The target is an Smr domain-containing protein from a Planctomycetota bacterium, and the sequence here may cover just one domain. The site is a mostly helical surface where a tryptophan and a phenylalanine lie among charged side chains.

Target sequence: MARGKQDRPWEAQLRVDLHGKNRETAIWATKQAVFDARRRGFTRLEVIVGRGLGTQDGKAILKPVVEKWLHGPEARAAGVRDAQPGPGGGTFRVSVTPPERTVGGS

The starting design, an 80-residue minibinder: SRLAFLSIAAQARRLLAAGGFSPLTQPQLRFMISDAESNAARIAAREAGEEEEEGEELEGNYNLLISLMRKRLRRIARMA

The predicted pose of the binder on its target:
């Protein structure tokens, strides 16, 4: 009975850890990871932002900043097709457009 | 910082103009040009209309970003 069963669990092909970075460098690293994934033919990128332990009083919260970029027009132009929260709330599971040649010309 | 970003944009433009990069690397260079020019413009606008004293944390962030962008440009240059 595979009612509601997925084909397979989501598995990252590339990971970028943004934990501890400031806003500007976190966005920069995310952009570079998207391009690196695409160049290597990867379609599943995990972006690690951390859970934000102590974020209300402490350091800048990366999760909303990175989420905003991932859903913005720049990310779409870079090749981001989708970005969903990962389990535990400290990651994003990013789907990146595969290279054009992957589908055999059509 | 402003001049550093402009230098990065110029360097990325020279790499793009020289050619030899894949269709997947060319947009990376274009994004770097856009990022660098935007940051230079933000700094210029601040200098024209704002006090410098609010920029201490932001300045540190810019210096780190400049370093990372230069490192990435060197890596891209080796791909050609």
């Amino acid at each position: 009975m595979a009612r509601g069963k997925q084909d397979r669990p989501w598995e990252a092909q590339l990971r970028v850890d943004l934990h501890g970075k400031n806003r500007e460098t976190a966005i920069w690293a995310t952009k570079q990871a998207v391009f690196d994934a695409r160049r290597r033919g990867f379609t599943r990128l995990e972006v690690i932002v951390g859970r934000g332990l102590g974020t209300q009083d402490g350091k800048a919260i990366l999760k909303p900043v990175v989420e905003k970029w991932l859903h913005g027009p720049e990310a779409r132009a870079a090749g981001v097709r989708d970005a969903q929260p990962g389990p535990g709330g400290g990651t994003f599971r990013v789907s990146v457009t595969p290279p054009e040649r992957t589908v055999g010309g059509s | 910082s402003r001049l550093a970003f402009l230098s990065i944009a110029a360097q990325a433009r020279r790499l793009l103009a020289a050619g030899g990069f894949s269709p997947l690397t060319q947009p990376q260079l274009r994004f770097m040009i856009s990022d660098a020019e935007s940051n230079a413009a933000r700094i210029a606008a601040r200098e024209a209309g704002e006090e410098e004293e609010e920029g201490e944390e932001l300045e540190g962030n810019y210096n780190l970003l400049i370093s990372l962008m230069r490192k990435r440009l060197r890596r891209i240059a080796r791909m050609a």

Every verdict on binding below comes from a prediction, as does every structure; nothing is measured. Binder helix 2 lies across target Phe35 and Arg39, while helix 4 gathers around target Trp28. Each mutant is built on and compared with the best design so far, which I call the template.

The first mutant carries Q28H and R42K in helix 2. Binder Gln28 hydrogen-bonds to target Gln32 and Arg39 and rests against Phe35, while binder Arg42 has no lasting contact. It outperforms the start in silico and becomes the template. His28 keeps the same partners and Lys42 finds none, so the contacts don't explain the gain.

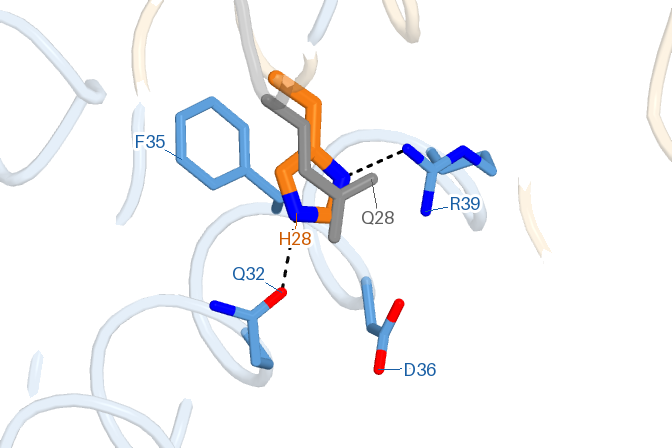
Q28H beside target Gln32, Phe35 and Arg39, with the old side chain gray, the new one orange and target residues blue. The close-ups each come from a single predicted structure, whose polar contacts are dashed; only those that persist from model to model count as bonds in the text.

Next come Q11E, A44E and L64F. Of the old residues, only Leu64 in helix 4 meets the target, at Thr25. In silico, this combination underperforms badly. Phe64 also reaches target Lys21, but the binder shifts and its own Thr25 loses a hydrogen bond to target Arg39. The larger ring may be responsible, though the new glutamates could contribute.

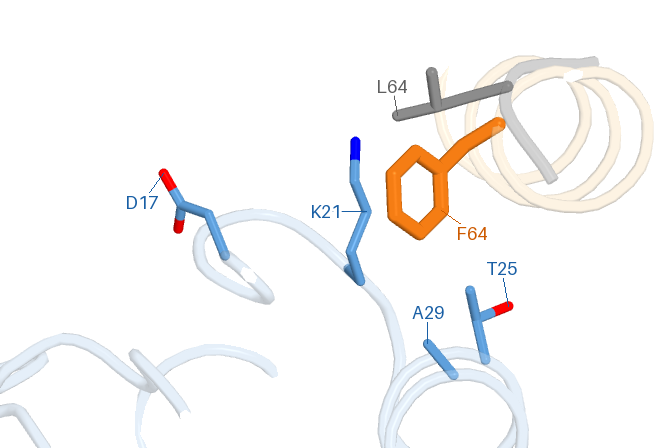
L64F near target Lys21 and Thr25, with the old binder laid onto the new pose.

L65D changes a helix 4 leucine that leans on target Trp28. The mutant heavily underperforms the template, and no reliable binding mode emerges. A short carboxylate probably sits poorly against the indole, especially with target Glu24 nearby.

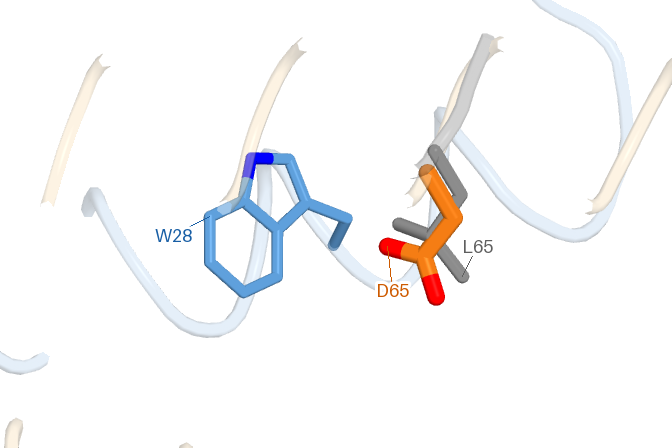
L65D beside target Trp28, overlaid on the earlier pose.

P27W, L64H and R72L arrive together. Binder Pro27 grazes target Phe35, and Leu64 touches target Thr25. Arg72, in helix 4, lies along target Trp28 and Gln32 and forms a salt bridge with Asp36. The result is roughly a tie. Trp27 contacts target Phe35 and hydrogen-bonds to the Ala77 backbone, while His64 and Leu72 retain the old packing without the salt bridge. Gains and losses may cancel.

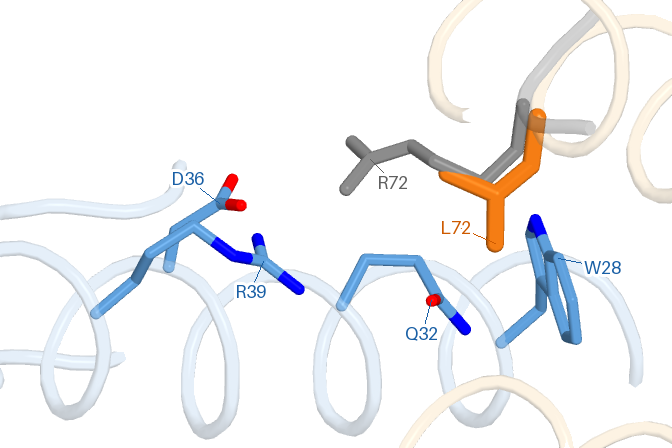
R72L among target Trp28, Gln32, Asp36 and Arg39.

L65F puts a ring where binder Leu65 meets target Trp28. This underperforms by a wide margin in silico. Phe65 touches both Trp28 and Glu24 of the target, yet the bond from binder Thr25 to target Arg39 disappears. Rigid bulk here may disturb the far end of the interface.

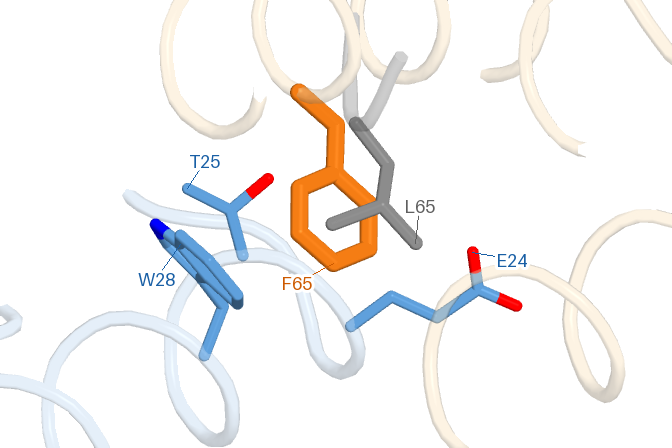
L65F with target Glu24, Thr25 and Trp28.

F31Y adds a hydroxyl to a helix 2 ring nestled among target Phe35, Glu74, Ala77 and Ala78. The template far outperforms it. Tyr31 hydrogen-bonds to the Ala78 backbone but leaves Glu74 and Ala77, and binder Thr25 and His28 both lose their bonds to target Arg39. Accommodating the hydroxyl seems to cost more than it returns.

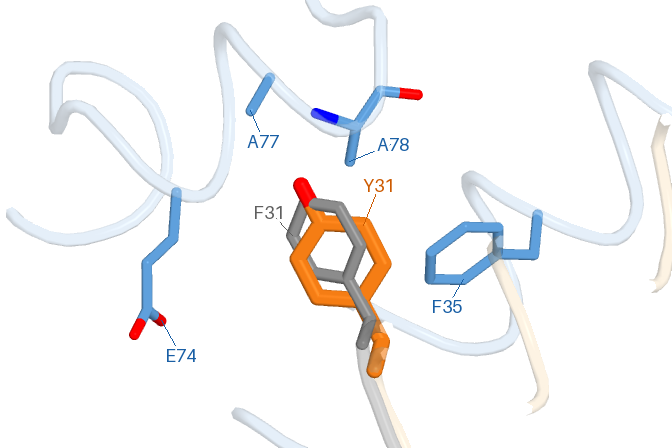
F31Y against target Phe35, Glu74, Ala77 and Ala78.

Another mutant combines P27S, L68I and M69D. Pro27 brushes target Phe35; in helix 4, Leu68 contacts target Thr25 and Trp28, and Met69 also covers Trp28. It underperforms severely in silico, with no dependable placement on the target. I suspect the aspartate beside the indole, but the swaps can't be separated.

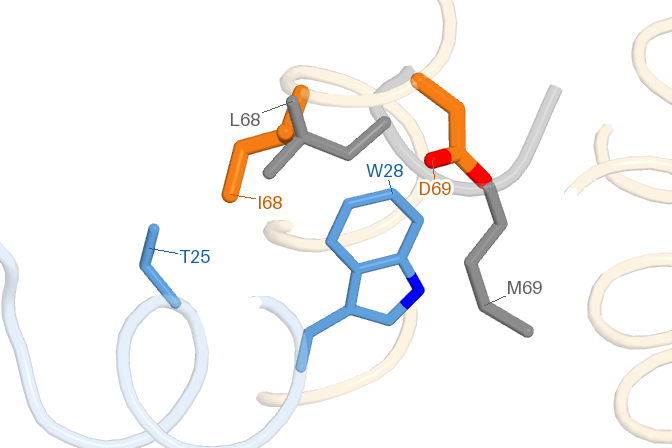
L68I and M69D near target Thr25 and Trp28.

H28R, R72K and M79L alter three binder neighbors of target Arg39. His28 hydrogen-bonds to it, Met79 rests on it, and Arg72 pairs with target Asp36 close by. Together they greatly underperform, leaving the docking uncertain. One plausible cause is repulsion between the new Arg28 and target Arg39.

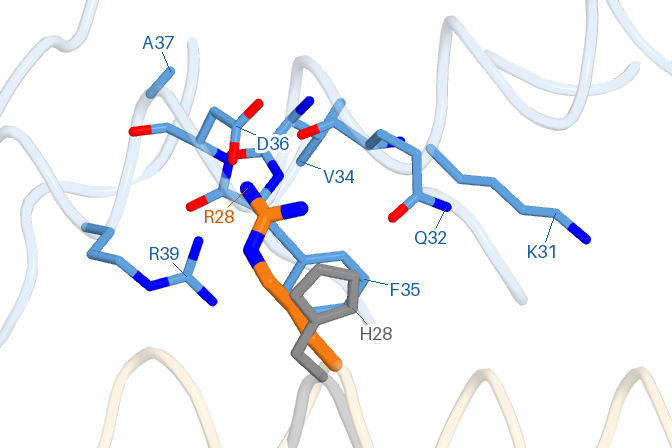
H28R overlaid on the earlier pose, near target Gln32, Phe35, Asp36 and Arg39.

With L68R and M69Q, two binder residues that cover target Trp28 become polar. The pair underperforms drastically in silico, and the complex has no trustworthy arrangement. Stripping nonpolar cover from the indole is the likely problem.

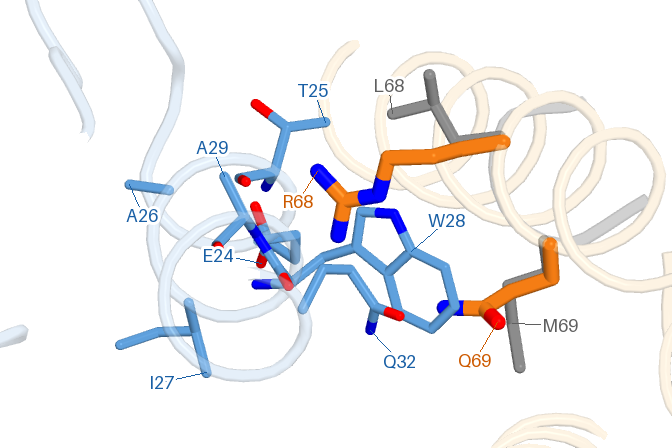
L68R and M69Q on the earlier pose, around target Thr25, Trp28 and Gln32.

L68F alone enlarges the leucine touching target Thr25 and Trp28. It underperforms, though less steeply. Phe68 keeps both partners, so the contacts offer no clear reason; leucine may simply fit better.

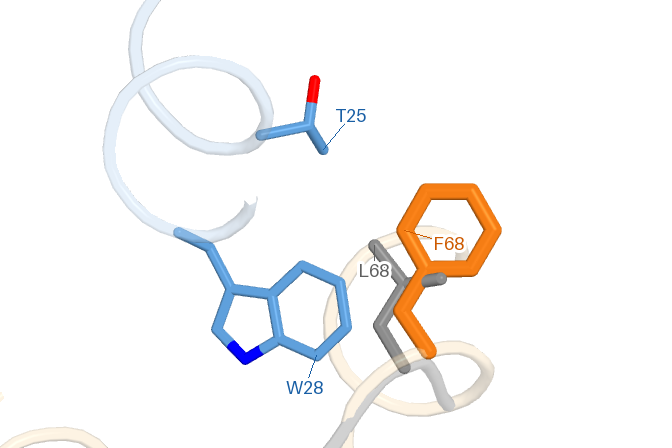
L68F beside target Thr25 and Trp28.

F31V, S38R and N39M all fall in helix 2. Phe31 spans target Phe35, Glu74, Ala77 and Ala78, whereas binder Ser38 and Asn39 have no regular partners. This mutant outperforms in silico, and all three swaps enter the template. Val31 retains target Phe35, Met39 meets target Glu24, and binder Lys42 now forms a salt bridge with that glutamate. Against this, Arg38 approaches the like charge of target Lys31, and binder Leu64 and Leu68 leave target Thr25. Engaging Glu24 may drive the gain, but no swap is isolated.

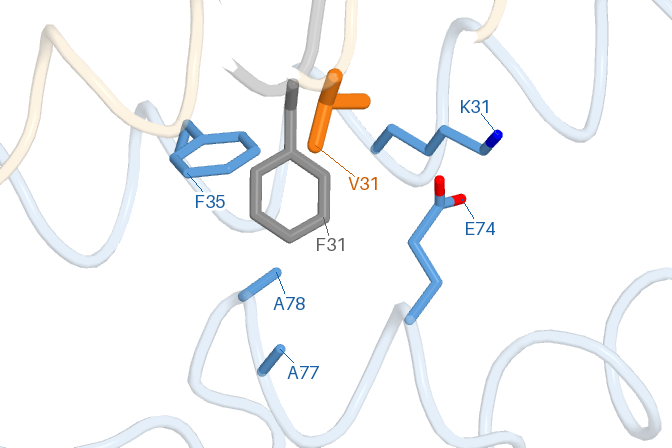
F31V with target Lys31, Phe35, Glu74, Ala77 and Ala78.

L68A trims a leucine that now rests only on target Trp28. The mutant sharply underperforms the updated template. Ala68 hardly reaches the ring, and although binder Met32 moves onto it, His28 loses its bond to target Arg39. Taken with L68F, this suggests that the position needs about a leucine's volume.

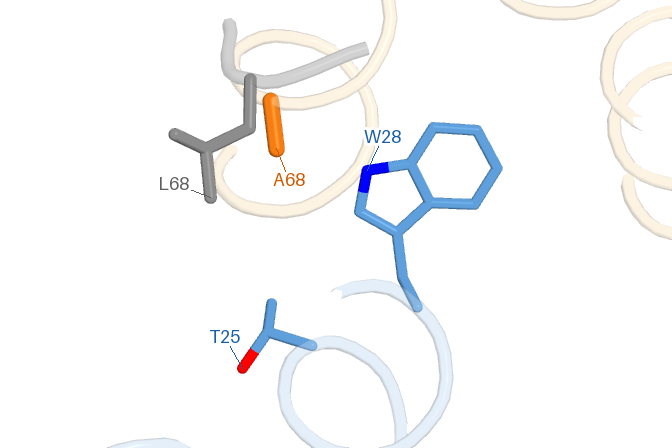
L68A near target Thr25 and Trp28.

P27L replaces the helix 2 proline that skims target Phe35. In silico it outperforms the template and is carried forward. Leu27 now sits properly against Phe35, so the benefit plausibly comes from burying more of that ring.

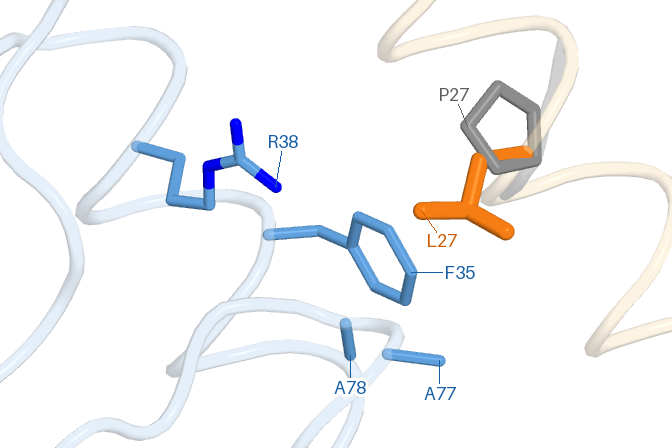
P27L beside target Phe35, Arg38, Ala77 and Ala78.

Now take L24K, R38K and R72I. Binder Leu24 lies against target Phe35, Arg38 and Arg39. The binder's own Arg38 by now pairs with target Glu24, and its Arg72 with target Asp36. This set underperforms by a long way. The binder shifts, both salt bridges go, Lys24 leaves Phe35, and target Arg39 loses its hydrogen bonds from binder Thr25 and His28. A lysine beside two target arginines looks unfavorable, though it may not act alone.

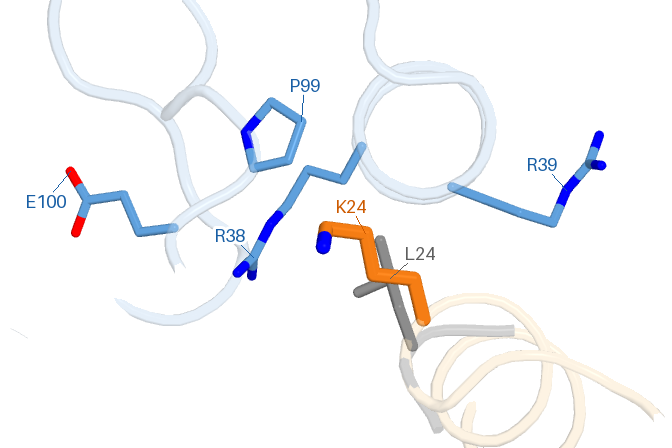
L24K near target Arg38 and Arg39, with the old binder laid onto the new pose.

L29I and S34A change two helix 2 residues: Leu29 has no stable target contact, and Ser34 just reaches target Glu74. The mutant runs about level in silico, so the template stays. Contacts are essentially unchanged, as one might expect of peripheral positions.

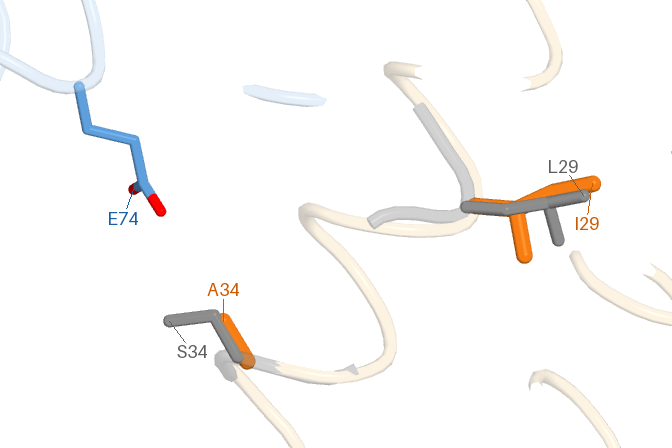
S34A and L29I, shown with target Glu74.

H28V, E57I and I76E span three helices. His28 bonds to target Gln32 and Arg39, Glu57 in helix 3 sits near target Glu24, and Ile76 lightly touches target Arg39. The trio strongly underperforms and yields no convincing complex. Valine's side chain cannot make histidine's hydrogen bonds, which may be part of the cause.

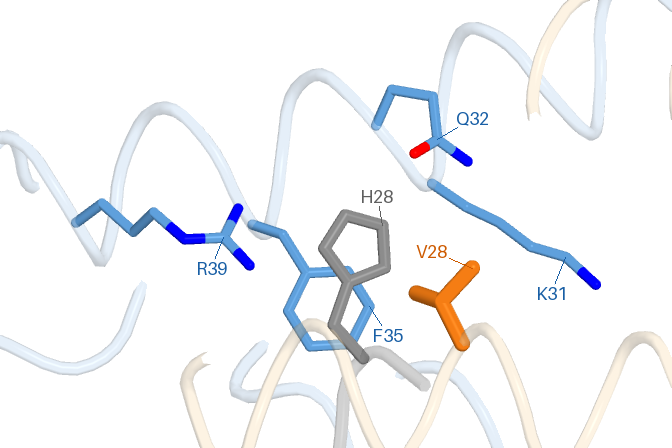
H28V on the earlier pose, with target Lys31, Gln32, Phe35 and Arg39.

H28L, K42N and E57Y revisit the same histidine and glutamate, along with the lysine paired with target Glu24. The outcome is a plain underperformance in silico. Leu28 keeps target Phe35 but neither hydrogen bond, and Asn42 and Tyr57 make no lasting contact. Binder Arg38 turns from target Glu24 to Glu74, and binder Thr25 releases target Arg39. The lost polar links probably add up.

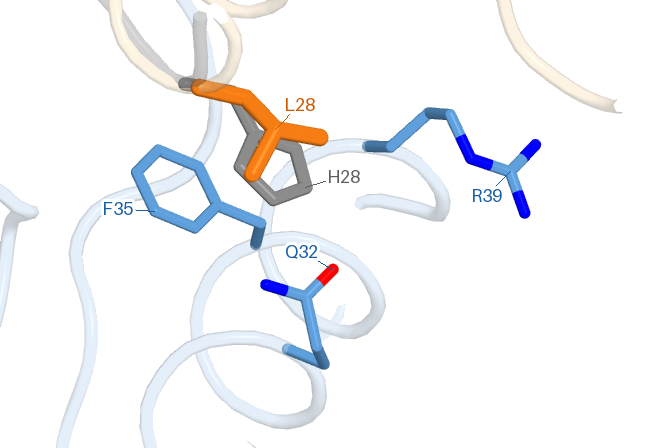
H28L facing target Gln32, Phe35 and Arg39.

L65K puts a positive charge in place of the leucine on target Trp28. It performs about as well as the template and isn't kept. Lys65 trades the ring contact for a salt bridge with target Glu24, and binder Glu56 pairs with target Arg23. A flexible, positive chain can apparently compensate where aspartate and phenylalanine cannot, although those swaps sit on an earlier template.

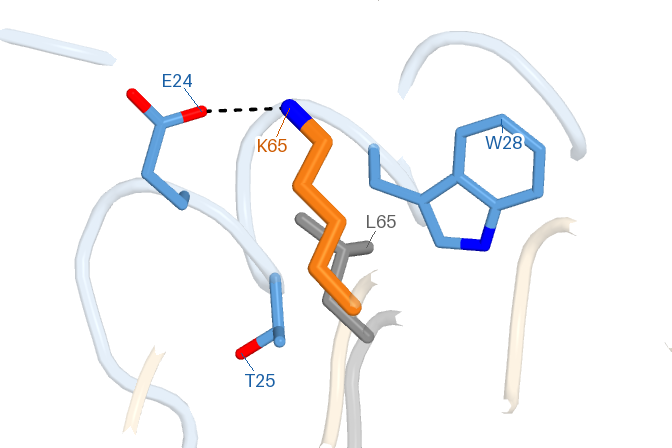
L65K with target Glu24, Thr25 and Trp28.

The best design overall is the P27L mutant, which also carries Q28H, F31V, S38R, N39M and R42K. It far outperforms the start in silico, with a confidently predicted interface.

Its sequence: SRLAFLSIAAQARRLLAAGGFSPLTQLHLRVMISDAERMAAKIAAREAGEEEEEGEELEGNYNLLISLMRKRLRRIARMA

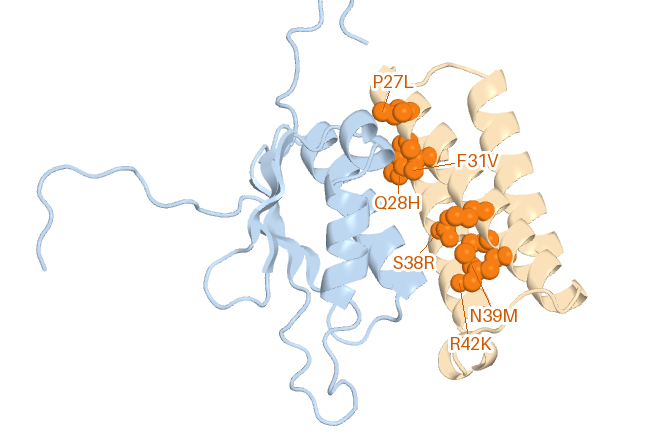
The final complex, with the target pale blue, the binder pale orange and side chains changed from the start as orange spheres.

The predictions favor well-fitted aliphatic cover for both target rings. Binder Leu24, Leu27 and Val31 surround Phe35, while binder Leu65, Leu68 and Met69, with the stem of Arg72, cover Trp28. Position 68 prefers leucine to both alanine and phenylalanine, whereas position 65 also tolerates lysine.

Around those patches, the models favor polar partners: binder Thr25 and His28 for target Arg39, binder Asp35 for target Lys31, and binder Arg38 and Lys42, alongside Met39, for target Glu24. The salt bridge from binder Arg72 seems more negotiable. Predicted binding suffers with tyrosine at binder position 31 or with aspartate or phenylalanine at 65, and the combined swaps argue against lysine at 24, nonpolar residues or arginine at 28, and polar residues at 68 and 69. Be especially wary of any new contact that costs a hydrogen bond to target Arg39.